User: What chemical problem does this site on the Pseudoalteromonas luteoviolacea acyltransferase pose for an 81-residue minibinder?

Target sequence: MFKNLTRLISYALKFRRVDKSYLTINIGKNIRLYYPEKVQHEGYLHLNDDNFIDARGGVDFGKNVILAPKVCILTYNHDYDNVGWVPYSPKIIMKGVEIGQDCWIGYDSLLLPGTRLGNNTVVAAKSVLKGSYPDNVLIAGNPAKVIKALEKSDDAIQYLIQKFGGIS

Starting binder: MEEREQVVEVNGRRYTLRIRANFDDPDYPSVRLELSGGERIIINMYLDSDELVRELREVLRSEENRRRFFYLLLRMLGLIR

Advisor: The binder has to cover a largely hydrophobic helix while satisfying the backbone of a neighboring strand, with charged loops on either side. At the start, its helices lie against the target's Phe2, Leu5, Ile9 and Leu13, and its fourth strand pairs with the target's Leu23, Ile25 and Ile27. All structures and outcomes here are computed rather than measured, so real binding may differ.

User: What does arginine in place of the binder's Tyr28 do?

Advisor: It comes out ahead in the prediction and becomes the running best. In this loop, tyrosine rests against the target's Lys29, whereas arginine forms a salt bridge with the target's Asp49. Pairing opposite charges plausibly offers more than the ring's packing.

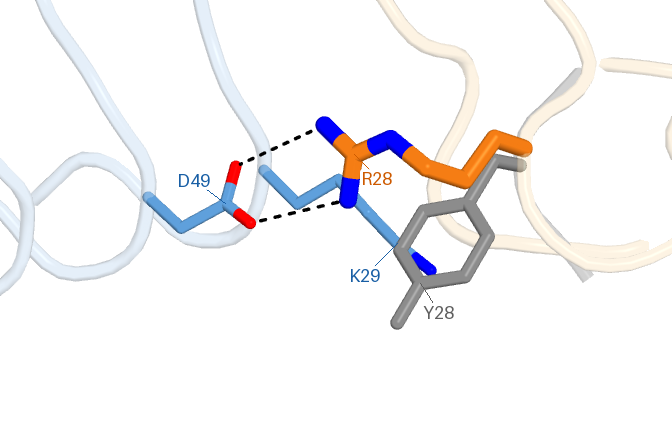
Arginine in place of Tyr28 near the target's Lys29 and Asp49, with the old side chain gray, the new one orange and target residues blue. Here and below, any dashes link polar atoms that lie close in one sampled model; the description keeps to bonds found in a majority of the models.

User: And leucine in place of Glu55, in the binder's first helix?

Advisor: Predicted affinity falls steeply. Glutamate hydrogen-bonds to the target's Asn4 side chain and the backbone of Asn4 and Leu5, probably capping the exposed NH groups where that helix begins. Leucine cannot accept hydrogen bonds, and the model finds no reliable placement for this variant.

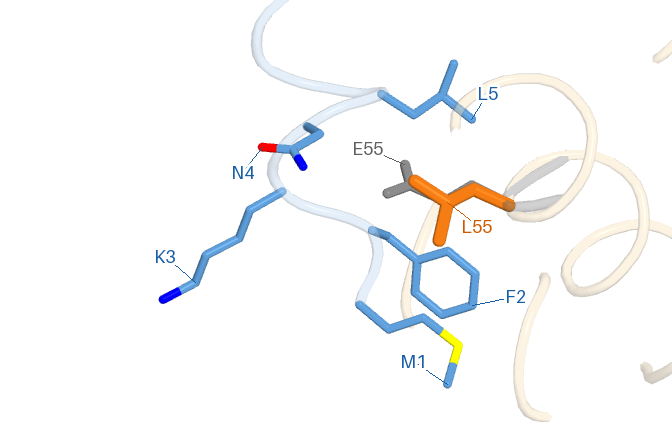
Leucine in place of Glu55, with the target's Met1 through Leu5.

User: How about glutamine in place of the binder's Glu39?

Advisor: This is predicted to be advantageous and is carried forward. The loop trades a salt bridge to the target's Arg17 for a hydrogen bond and stops touching its Lys20. The binder's Arg40 also gains a backbone hydrogen bond to the target's Ser21, so longer strand pairing may outweigh the lost charge.

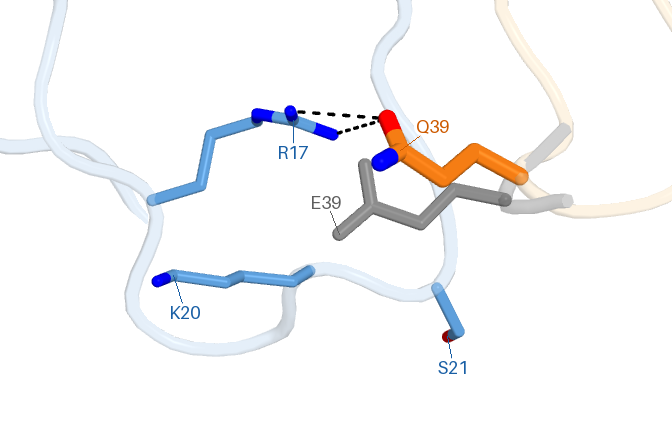
Glutamine in place of Glu39, with the target's Arg17, Lys20 and Ser21.

User: What about leucine in place of Ile41, on the binder's pairing strand?

Advisor: It ranks far worse. Leucine keeps the contact with the target's Leu23 and adds Leu13, but the binder's Met45 loses the target's Ile27. Isoleucine's branching near the backbone suits strands and may hold this one in better shape.

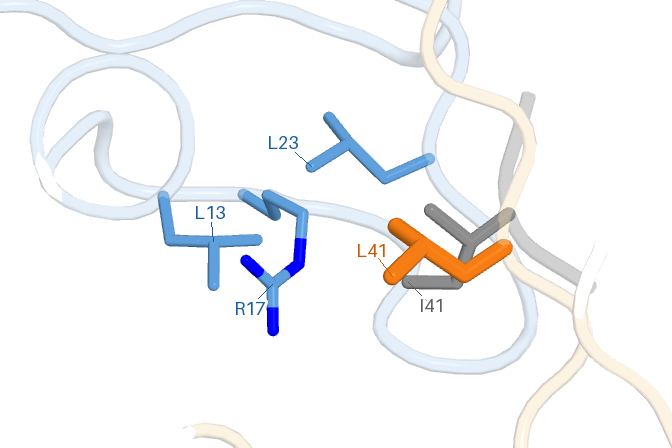
Leucine in place of Ile41, with the target's Leu13, Arg17 and Leu23.

User: Suppose the binder has aspartate in place of Glu55?

Advisor: The variant comes out behind in the prediction. Aspartate keeps the hydrogen bonds to the target's Asn4 and Leu5 but no longer packs against Asn4, and nearby contacts shift. Together with the leucine result, this suggests that the carboxylate matters greatly and works best at glutamate's length.

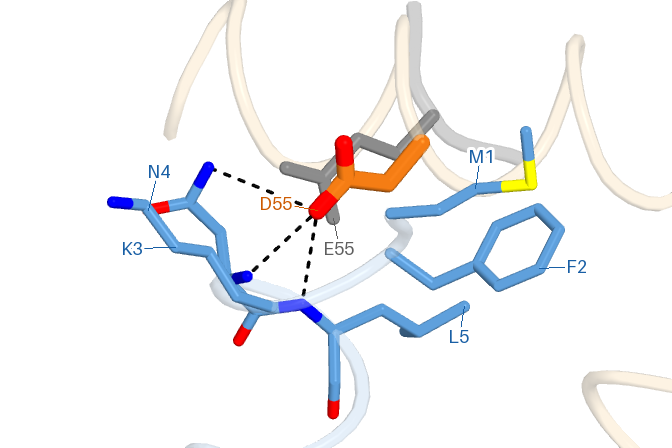
Aspartate in place of Glu55, with the target's Met1 through Leu5.

User: And lysine in place of the binder's Arg40?

Advisor: It is predicted to be tolerated, with no real gain, so arginine stays. Both hydrogen-bond to the target's Ser21 and Leu23 through the backbone, which probably explains the indifference.

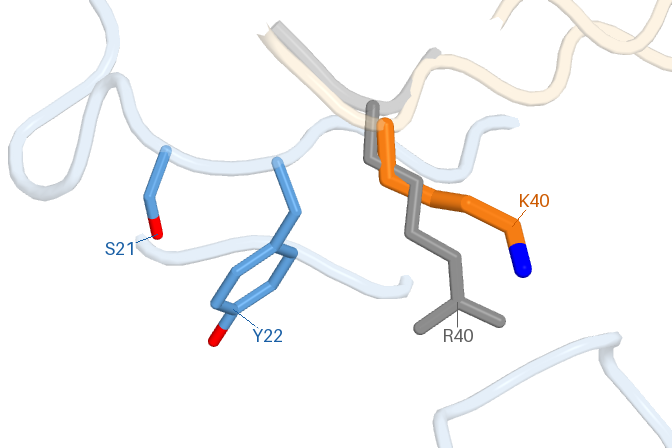
Lysine in place of Arg40, with the target's Ser21 and Tyr22.

User: What happens with tyrosine in place of the binder's Arg28, now that Gln39 is present?

Advisor: Predicted affinity falls sharply. Packing against the target's Lys29 returns and the salt bridge to its Asp49 disappears, supporting the idea that the charge pair is valuable.

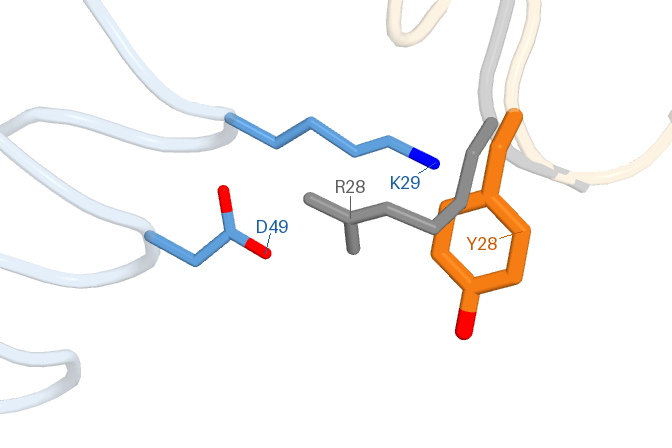
Tyrosine in place of Arg28, with the target's Lys29 and Asp49.

User: How does the binder fare with serine in place of Asp48 and arginine in place of Leu77?

Advisor: It is less likely to bind, by the model. Serine still touches the target's Lys29 but loses the loop's hydrogen bond to the Asn30 backbone. Arginine, in the second helix, keeps leucine's contact with the target's Leu13 but brings charge to a hydrophobic spot. Either substitution could be responsible.

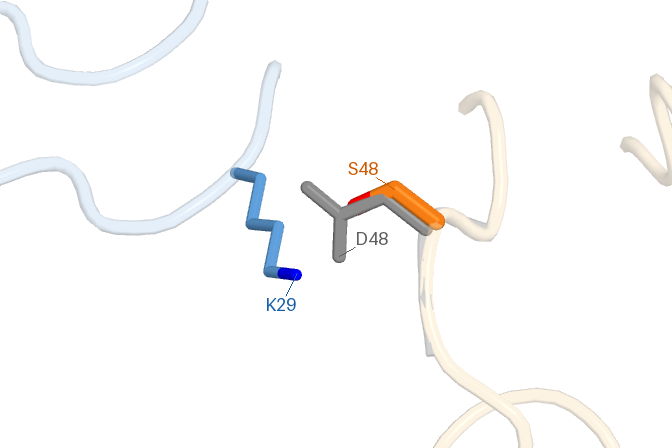
Serine in place of Asp48 near the target's Lys29, with the old binder laid onto the new pose.

User: What of aspartate in place of Ile42 with isoleucine in place of Val59?

Advisor: This pair ranks better and becomes the running best. Binder position 42 keeps its backbone bonds to the target's Leu23 and Ile25 and its contact with Thr24, while position 59, in the first helix, still meets the target's Phe2. The binder's Glu55 gains a hydrogen bond to the target's Lys3 backbone, and some packing shifts. A snugger fit at that helix end may help, but neither substitution can be credited alone.

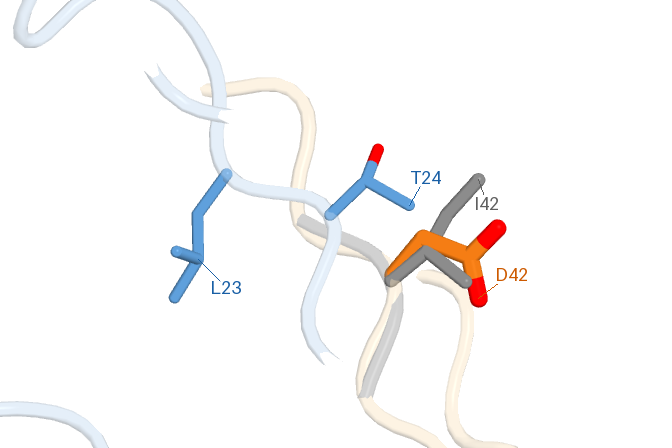
Aspartate in place of Ile42, with the target's Leu23 and Thr24.

User: And asparagine in place of Asp27 with aspartate in place of Glu51?

Advisor: The prediction is about level, so neither is kept. Binder loop residue 27 bonds to the target's Lys29 through its backbone either way, and helix residue 51 only grazes the target's Asn4. Neither side chain appears to contribute much.

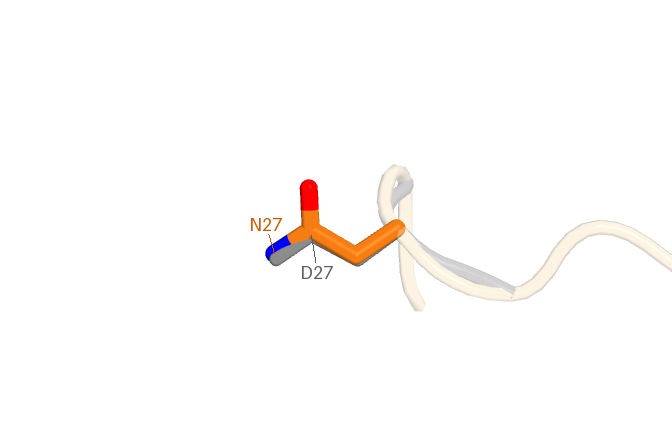
Asparagine in place of Asp27, with no target residue near enough to draw.

User: What does glutamate in place of the binder's Asp48 do?

Advisor: It is predicted to be severely damaging. Contact with the target's Lys29 and the hydrogen bond to its Asn30 both persist, so local contacts do not explain this. Elsewhere, the binder's Ile43 and Met76 lose the target's Leu23 and Leu13, respectively; perhaps the longer side chain nudges the binder out of position.

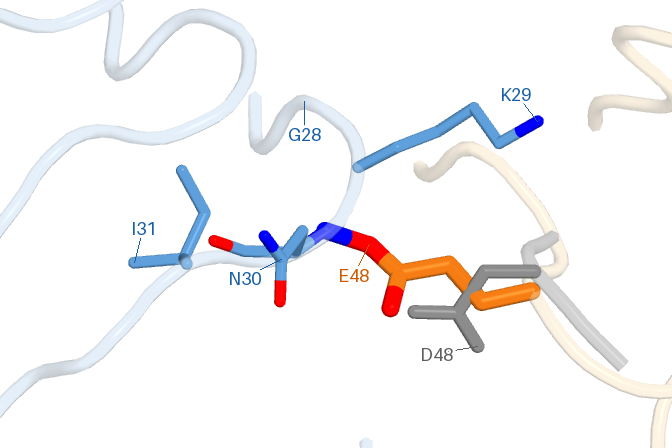
Glutamate in place of Asp48, with the target's Gly28 through Ile31.

User: How about phenylalanine in place of the binder's Arg28?

Advisor: It comes out far behind in the prediction. The salt bridge to the target's Asp49 goes, the ring finds no stable partner, and the binder's Gln39 loses its bond to the target's Arg17. Like tyrosine, phenylalanine seems a poor replacement for positive charge here.

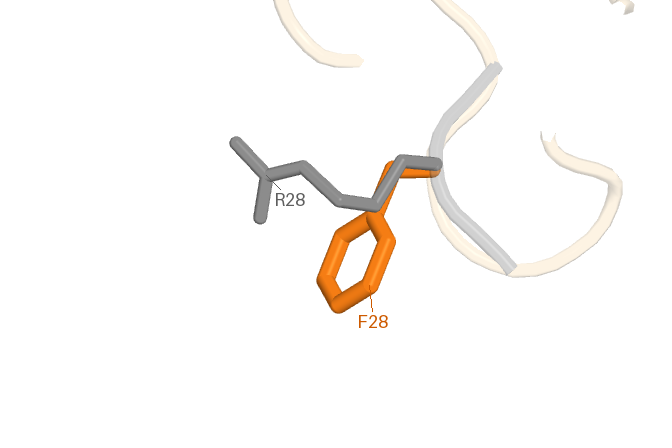
Phenylalanine in place of Arg28, with the old binder laid onto the new pose and no target residue near enough to draw.

User: And methionine in place of Leu33 with aspartate in place of Asn44?

Advisor: The variant ranks much worse. On the binder's third strand, leucine packs against the target's Ile9, while methionine only brushes Leu5 and Ile9. Position 44 loses its hydrogen bonds to the target's Ile25, Asn26 and Ile27 and pairs with Leu23 instead. The strand appears to slip out of register, though the cause cannot be assigned to one substitution.

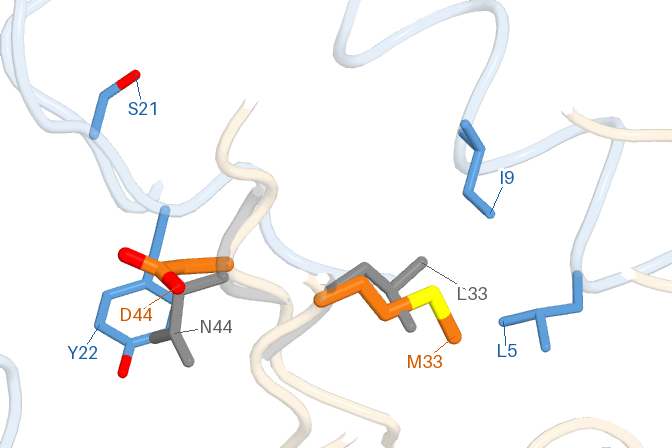
Methionine in place of Leu33 and aspartate in place of Asn44, with the target's Leu5, Ile9, Ser21 and Tyr22 and the old binder laid onto the new pose.

User: What about methionine in place of Leu52, in the binder's first helix?

Advisor: Predicted affinity rises, making this the running best. Both residues touch the target's Asn4, Leu5 and Leu8, so no new partner explains the gain. Flexible methionine may simply fit that surface more closely.

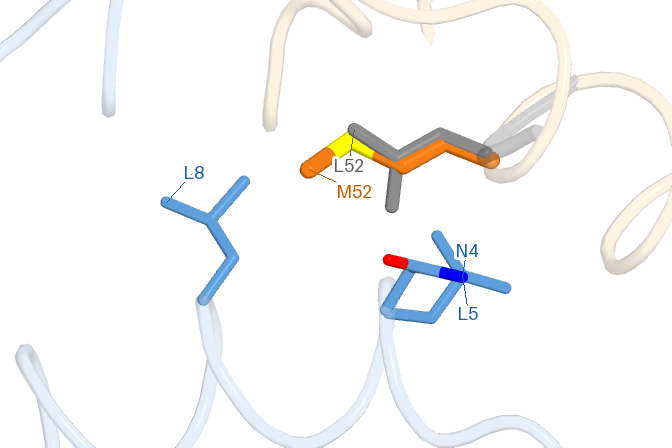
Methionine in place of Leu52, with the target's Asn4, Leu5 and Leu8.

User: What follows from arginine in place of Ile43 with proline in place of Tyr46?

Advisor: The binder is far less likely to bind, by the model, and has no trustworthy pose. Its Ile43 normally packs against the target's Leu23 and Ile25, an awkward setting for a charge. Its Tyr46 touches the target's Gly28 and Lys29 and pairs with the Ile27 backbone, and proline lacks the NH used in strand pairing. Either could disrupt the interface.

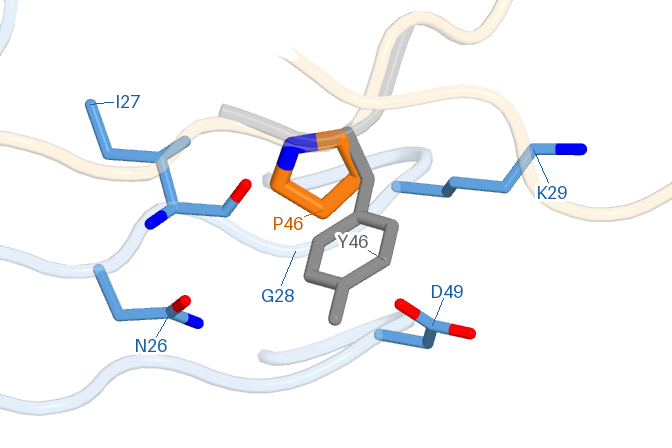
Proline in place of Tyr46, with the target's Asn26 through Lys29 and Asp49 and the variant laid onto the earlier pose.

User: And valine in place of the binder's Glu58?

Advisor: It ranks about the same and is not kept. Either residue at this helix position only skims the target's Phe2, so its chemistry probably matters little.

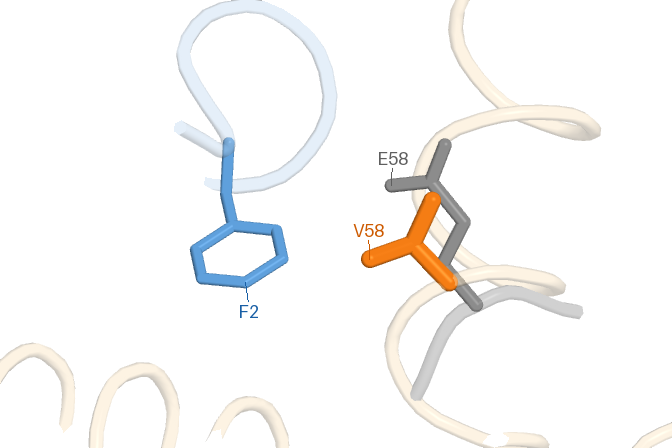
Valine in place of Glu58, with the target's Phe2.

User: Which design is best overall, and what does this target want?

Advisor: The variant carrying Arg28, Gln39, Asp42, Met52 and Ile59 ranks far better than the start, with a confidently predicted interface.

Final binder: MEEREQVVEVNGRRYTLRIRANFDDPDRPSVRLELSGGQRIDINMYLDSDEMVRELREILRSEENRRRFFYLLLRMLGLIR

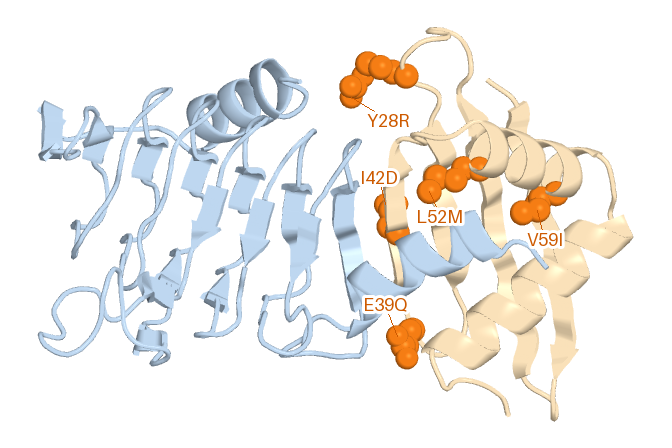
The final complex, with the target pale blue, the binder pale orange and side chains that differ from the start as orange spheres.

The predictions favor a binder strand, residues 40 to 46, paired in register with the target's Ser21 through Ile27, with isoleucine at 41. Hydrophobic binder side chains cover the target's first helix and the Phe2 before it: Leu33, Met45, Met52, Ile59, Phe69, Met76 and Leu77. Around these, the model prefers Glu55 at the start of that helix, Arg28 facing the target's Asp49, Asp48 beside its Lys29 and Asn30, and neutral Gln39 near its Arg17.

They disfavor aromatic rings at binder position 28, leucine at 41 or 55, a shorter acid at 55 and a longer one at 48. Charge at 43, 44 or 77 and proline at 46 also merit caution, though each appears only alongside another substitution.